# Fitting a nanobody to the ATP synthase epsilon chain

A surface made of β-strands and a short loop poses a mixed chemical problem. Hydrophobic side chains lie beside charged ones, and exposed backbone groups need new hydrogen-bond partners when a binder displaces their water. Our target, the ATP synthase epsilon chain from Alphaproteobacteria, presents such a surface.

Target sequence: MATLKVDLVSPERLLASVDADMAQIPGMMGDFTALPGHAPFLSTLRPGVVTIHSGGAQTAYFVTGGFAEVSPEAASVLAEEAVERDQLTRAFLDAKLAEAEAAASIAPEEMKAAAALRVNDYRTLIAHSGL

Starting nanobody: QVQLVESGGGLVQAGGSLRLSCGASGTISSFAIMGWYRQASGKQRELVASIFRLGLKYYADSVKGRFTISRDNAKNTVYLQMNSLKPEDTAVYYCKAERGGSNPTDAYWGQGTQVTVSS

All structures and changes in binding here are computational predictions, not experimental observations. Numbering runs sequentially along each chain, without an antibody scheme, and residues belong to the binder unless marked as the target's. Each trial modifies the baseline, the best design so far.

## The contacts around the target's strands and loop

Trial 1 makes I33→W + Y58→M + E98→Y. I33, in CDR1, rests on target V9, R13 and L14, and Y58, in CDR2, on target P11. E98, in CDR3, lies against target R13 and L14 and hydrogen-bonds to the latter's backbone. In predicted binding, the variant falls far below the baseline, and it has no reliable placement. Crowding by two new rings near target L14 is one possible cause.

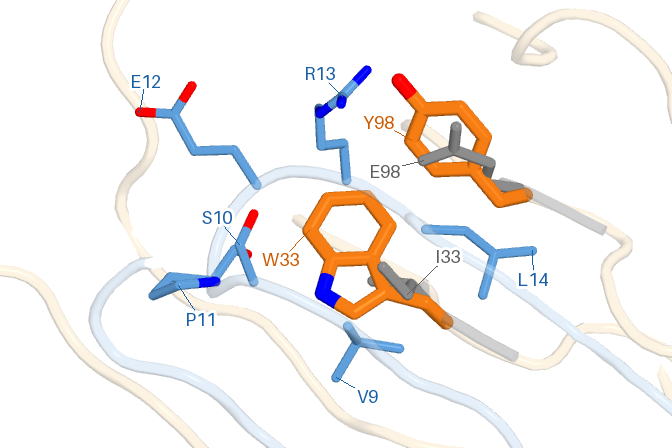
E98→Y and I33→W overlaid on the earlier pose, with old side chains gray, new ones orange and target residues V9 to L14 blue. Throughout, dashed lines are the polar contacts of just the one model drawn; a bond that most other predictions lack is treated as absent in the text.

Trial 2 alters CDR2 with F52→L + L54→Y + L56→R. F52 covers target V9 and L78, L54 sits among target E69, V70, S71, A74 and A75, and L56 meets target L42 and E69. This binder is a much weaker predicted hit than the baseline. Its position is uncertain, but reshaping three hydrophobic side chains together plausibly spoils the fit.

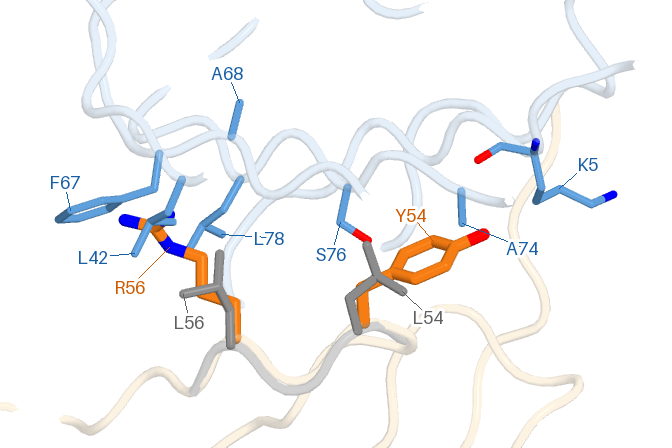
L54→Y and L56→R overlaid on the earlier pose, near target L42, F67, A74 and L78.

Trial 3 combines L54→H + Y58→K + G100→P. L54 contacts the target between E69 and A75, Y58 covers target P11, and G100 in CDR3 grazes target L14 and S17. Predicted binding suffers greatly, and no dependable complex emerges. Two packing residues become more polar while proline restricts the backbone, and either effect could be responsible.

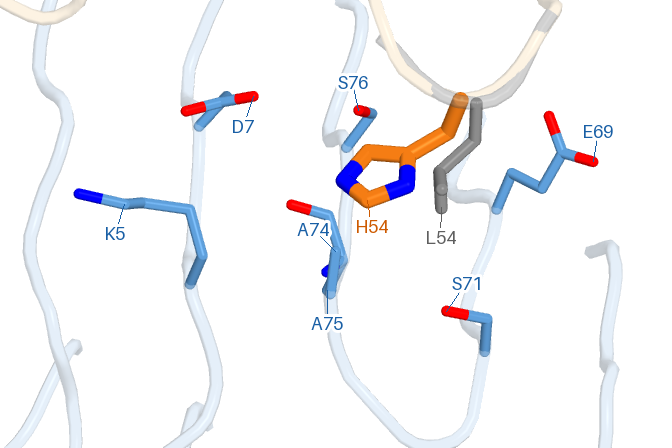
L54→H overlaid on the earlier pose, beside target E69, S71, A74 and A75.

Trial 4 makes F52→Y + R53→F + R99→H. F52 lies on target V9 and L78, and R99 only brushes target L14. R53 leans on target K5 and forms a salt bridge with target D7. The variant is computed to underperform the baseline by a wide margin, with its docking unresolved. Phenylalanine cannot replace the salt bridge, and tyrosine's hydroxyl may suit a hydrophobic patch poorly.

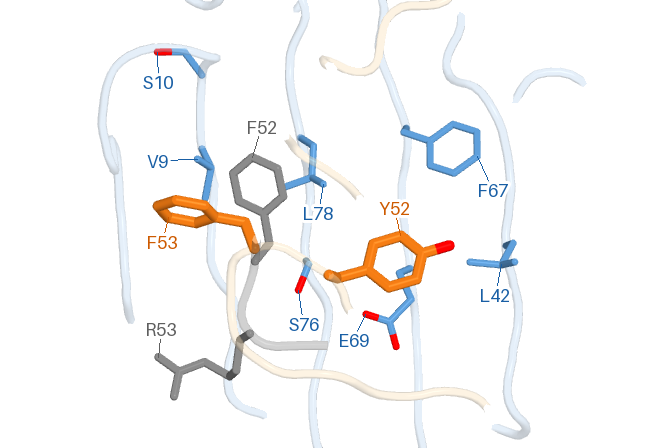
F52→Y and R53→F with target V9, S10, F67 and L78.

Trial 5 introduces I33→K + R53→Y + L54→Y. I33 touches target V9, R13 and L14, R53 pairs with target D7, and L54 lies by target S71 and A74. The result is a far weaker predicted hit, with no trustworthy geometry. Losing the charge pair while placing lysine near target R13 may be electrostatically costly.

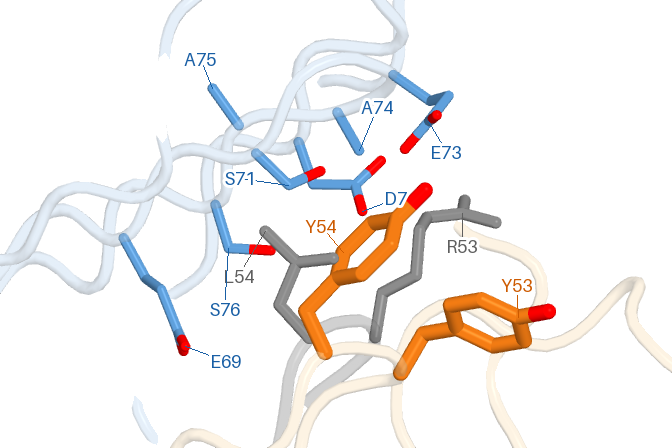
L54→Y and R53→Y overlaid on the earlier pose, near target D7, E69, S71 and A74.

Trial 6 makes L56→M + G100→S + A107→E. L56 contacts target L42 and E69, G100 skims target L14 and S17, and A107 has no persistent partner. Predicted binding improves, and all three substitutions enter the baseline.

M56 now lies against target E69 and S76, S100 lightly touches target K5, L14 and S17, and E107 makes no lasting contact. Unbranched, flexible methionine may follow the strand surface better than leucine, although its contribution cannot be separated from the others.

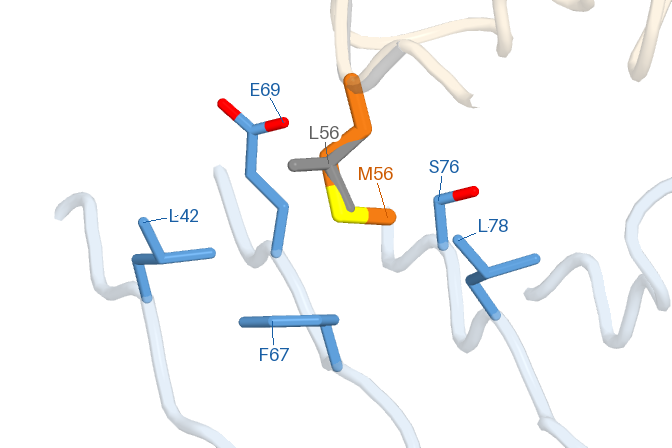
L56→M among target L42, F67, E69, S76 and L78.

Trial 7 applies I33→L + R53→T + Y58→L. In the new baseline, I33 touches target E12, R53 bridges to target D7 close to the like charge of target K5, and Y58 covers target P11. Modelled binding trails the baseline badly, and the binder cannot be placed with confidence. Threonine lacks arginine's reach and charge, and leucine lacks an aromatic face to lay against proline, so both are plausible contributors.

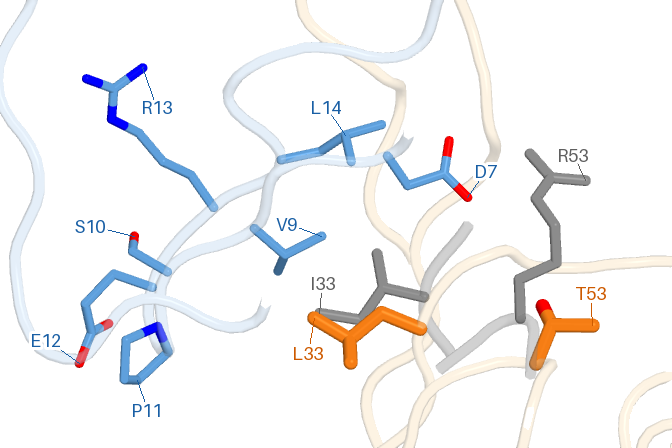
I33→L and R53→T with target D7, V9, E12 and L14.

Trial 8 makes I33→W + L54→Q + Y58→W, replacing the side chains that meet target E12, the target patch around S71, and target P11, respectively. This binder is expected to be a much weaker hit, and its orientation is unsettled. Two tryptophans may be too bulky around the target's short loop.

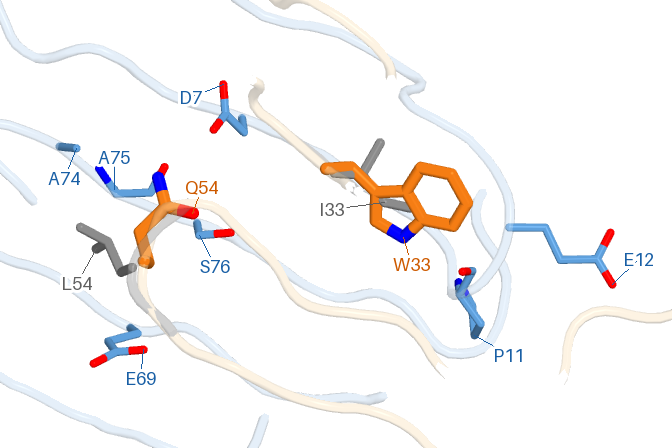
L54→Q and I33→W overlaid on the earlier pose, near target P11, E12, E69 and A74.

## CDR3 and the CDR2 face

Trial 9 changes CDR3 with G101→R + P104→R + T105→I. T105 rests on target L14, while G101 and P104 have no stable contacts with the target. Computed binding improves, and the three substitutions are carried forward.

I105 reaches both L14 and L15 of the target, whereas neither arginine finds a steady partner. Isoleucine keeps threonine's branched shape but replaces its hydroxyl with hydrocarbon, a reasonable match for two leucines. The arginines could also act through loop shape or overall charge, so the gain belongs to the set.

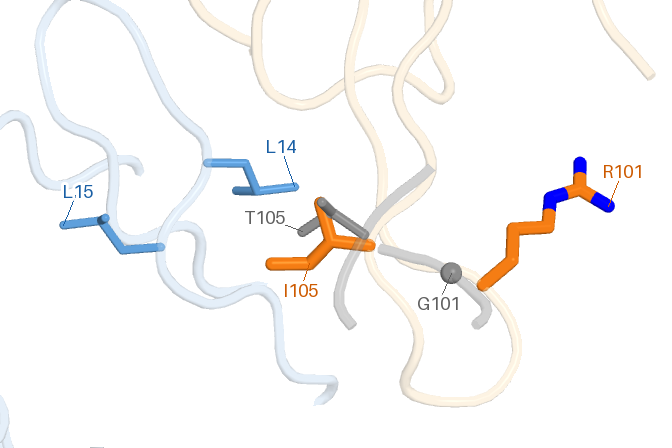
T105→I and G101→R with target L14 and L15.

Trial 10 makes F52→Q + L54→H + Y58→M. F52 covers target V9 and L78, L54 the target patch from E69 to A75, and Y58 target P11. The variant's predicted binding is far poorer than the baseline's.

Q52 keeps phenylalanine's partners and hydrogen-bonds to the backbone of target S10. H54 bonds to target E69 and touches target L78, and M58 meets target P11 and E12. Other hydrogen bonds appear too, but framework residue Y37 loses its bond to the target E12 backbone, L47 leaves target P11, and A32 leaves target D7. New polar contacts must repay the cost of shedding water, and these apparently do not offset the losses.

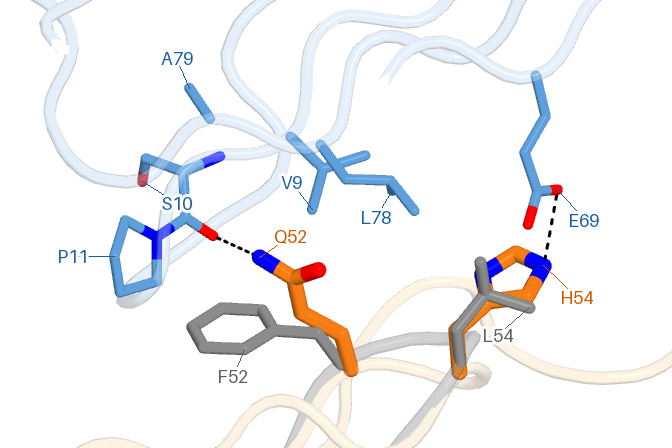
L54→H and F52→Q near target V9, S10, E69 and L78, with the old binder overlaid on the new pose.

Trial 11 combines E98→D + S100→T + I105→L. E98 contacts target R13 and L14 and bonds to the latter's backbone, S100 now rests on target S17, and I105 spans target L14 and L15. The binder is a far weaker hit in the prediction.

T100 retains target S17, but D98 and L105 touch only target L14, the backbone bond is gone, and I33 loses target E12. Aspartate keeps glutamate's charge but is one carbon shorter, which suggests that reach matters even in a conservative substitution.

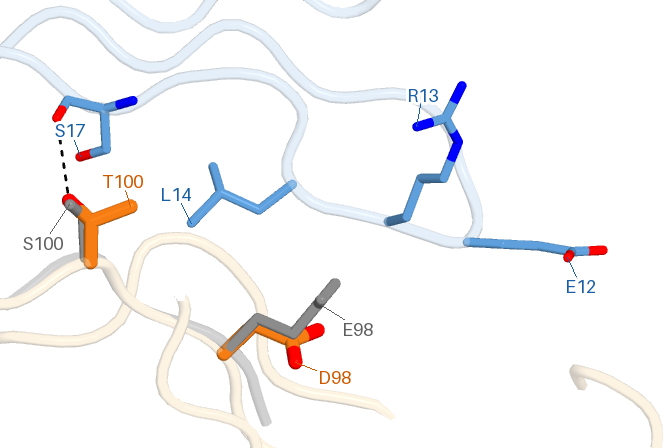
E98→D and S100→T with target E12, R13, L14 and S17.

Trial 12 makes L54→Q + Y58→A + S100→T. The old residues meet the target patch around S71, target P11 and target S17, respectively. Predicted binding suffers, though less severely than in trial 11.

Q54 hydrogen-bonds to target S71, S76 and the E69 backbone, A58 scarcely reaches target P11, and T100 stays on target S17. R53 gains a bond to target S17 but sits near positive target K5, while I33 and M56 lose target E12 and S76, respectively. Again, added hydrogen bonds seem a poor exchange for packing.

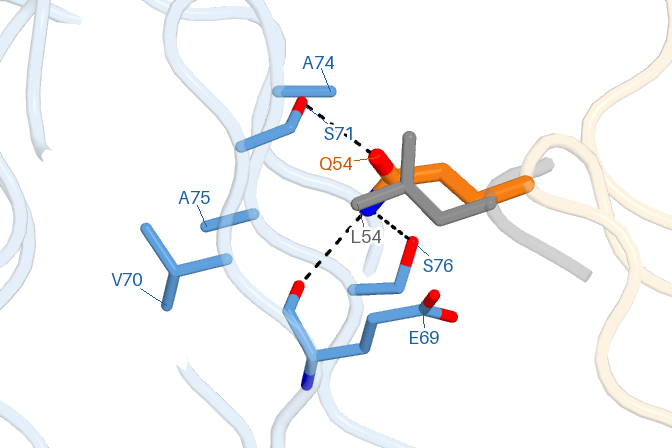
L54→Q among target E69, V70, S71, A74, A75 and S76.

Trial 13 introduces G55→E + Y58→N + R99→V. G55 and R99 make glancing contact with target E69 and L14, respectively, while Y58 covers target P11. The variant greatly underperforms the baseline in modelled binding and has no reliable pose. Repulsion between E55 and target E69 is a possible cause, as is removal of the tyrosine ring.

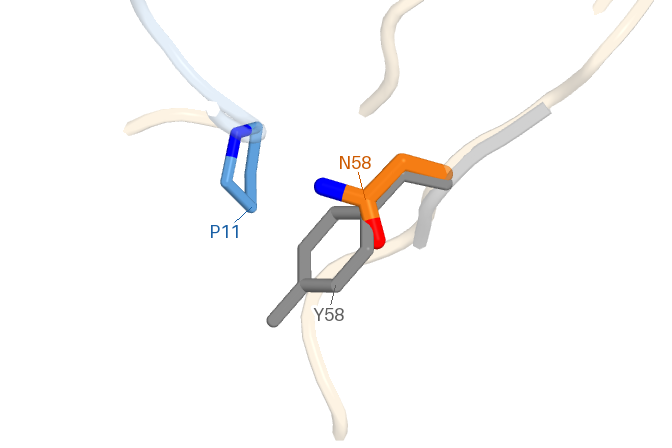
Y58→N overlaid on the earlier pose, beside target P11.

Trial 14 makes F52→V + R53→F + I105→V. F52 contacts target V9 and L78, R53 target K5 and D7, and I105 target L14 and L15. This is a much weaker predicted hit, whose contacts cannot be assigned with confidence. Shrinking two hydrophobic side chains while removing the salt bridge probably loosens several parts of the interface.

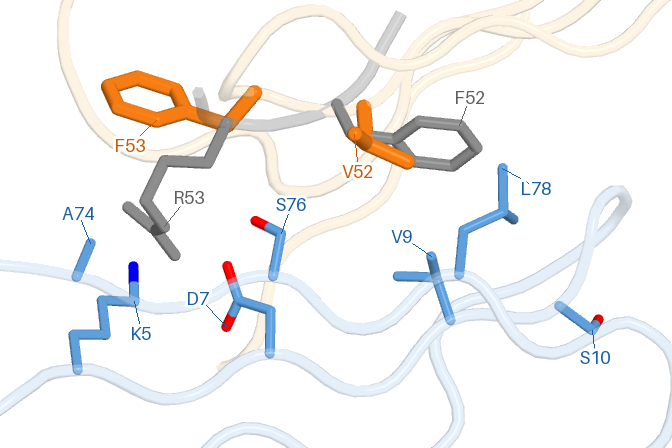
F52→V and R53→F with target K5, D7, V9 and L78.

Trial 15 combines F52→L + E98→F + R99→Y. F52 spans target V9 and L78, E98 bonds to the backbone of target L14, and R99 grazes that same leucine. Computed binding suffers heavily.

L52 keeps only target V9, F98 lies on target R13 and L14 without the hydrogen bond, and Y99 has no steady partner. S100 and I105 gain contacts, but S50 and K96 lose their bonds to the target backbone at P11 and E12. The substitutions appear to disturb the hold on the loop through residues that are themselves unchanged.

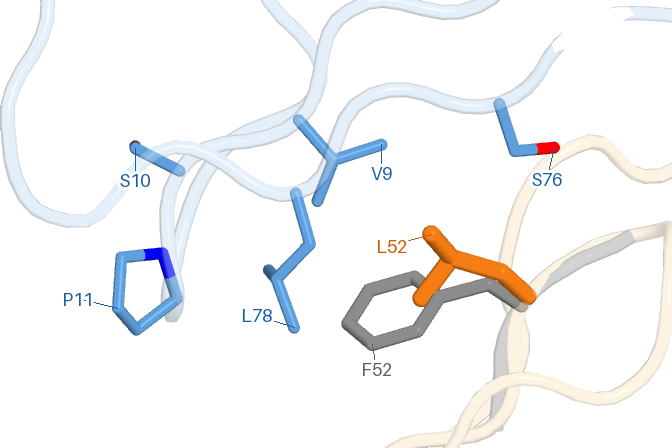
F52→L with target V9, S10, P11, S76 and L78.

## CDR1 and its neighbours near target D7

Trial 16 makes A32→N + L54→K + E98→Y. A32 sits against target D7 and L14, L54 occupies the target patch around S71, and E98 holds the target L14 backbone. Predicted binding falls far short of the baseline, with no convincing placement. Asparagine may crowd a tight space, while the other substitutions put charge at a packing position and remove glutamate's backbone bond.

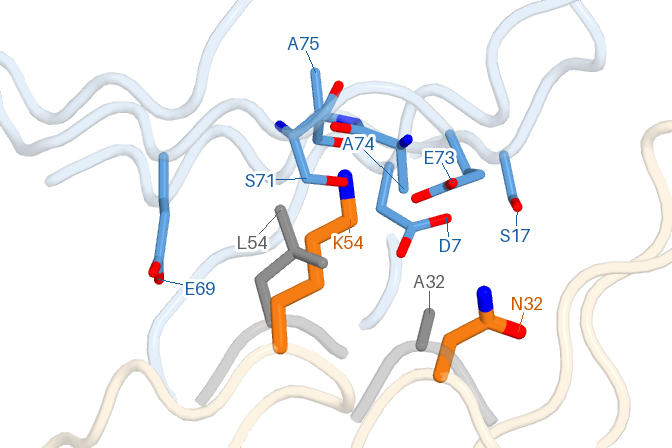
L54→K and A32→N overlaid on the earlier pose, near target D7, E69, S71 and A74.

Trial 17 applies A32→W + R53→K + S100→N. A32 touches target D7 and L14, R53 pairs with target D7, and S100 meets target S17. The binder is a far weaker computed hit, and its pose is uncertain. Tryptophan may not fit where alanine does, so we cannot tell whether lysine alone could replace arginine.

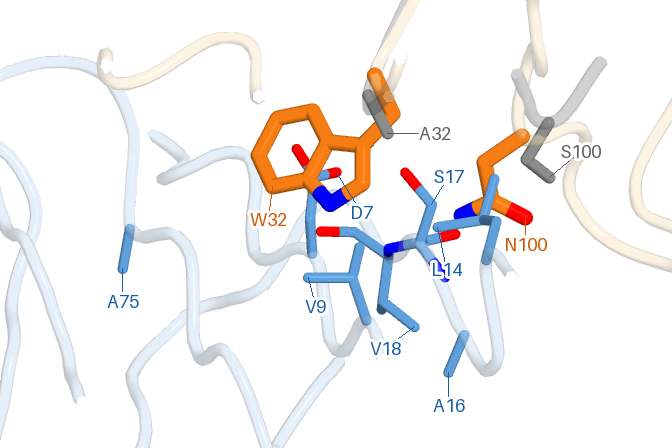
A32→W and S100→N with target D7, V9, L14 and S17.

## The interface as a whole

The best design comes from trial 9 and carries L56→M + G100→S + G101→R + P104→R + T105→I + A107→E. It is predicted to bind far better than the starting nanobody, with a confidently modelled interface. In that complex, M56 contacts target F67, E69 and S76, and its backbone hydrogen-bonds to target E69.

Final sequence: QVQLVESGGGLVQAGGSLRLSCGASGTISSFAIMGWYRQASGKQRELVASIFRLGMKYYADSVKGRFTISRDNAKNTVYLQMNSLKPEDTAVYYCKAERSRSNRIDEYWGQGTQVTVSS

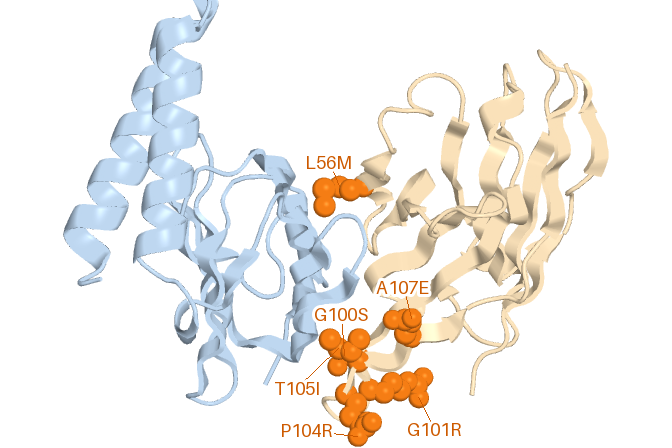
The whole final complex, with the target pale blue, the binder pale orange and side chains that differ from the start as orange spheres.

The predictions favor a binder that holds the target's backbone from P11 to L14 with hydrogen bonds, supplied by Y37, S50, K96 and E98. Around these they favor closely fitted packing: small A32 and aliphatic I33 by target L14, L47 and aromatic Y58 on target P11, F52 across target V9 and L78, and L54 on the target patch around S71. Long, positive R53 complements target D7.

The predicted gains come with changes around this core, including flexible, hydrophobic M56, small S100 by target S17, and hydrophobic I105 on target L14 and L15. Because every trial changes several residues, each individual preference remains an inference. Taken together, the predictions argue against adding bulk at 32 or 33, removing the charge at 53, shortening E98 or making it aromatic, and trading the packing at 52, 54 and 58 for extra hydrogen bonds.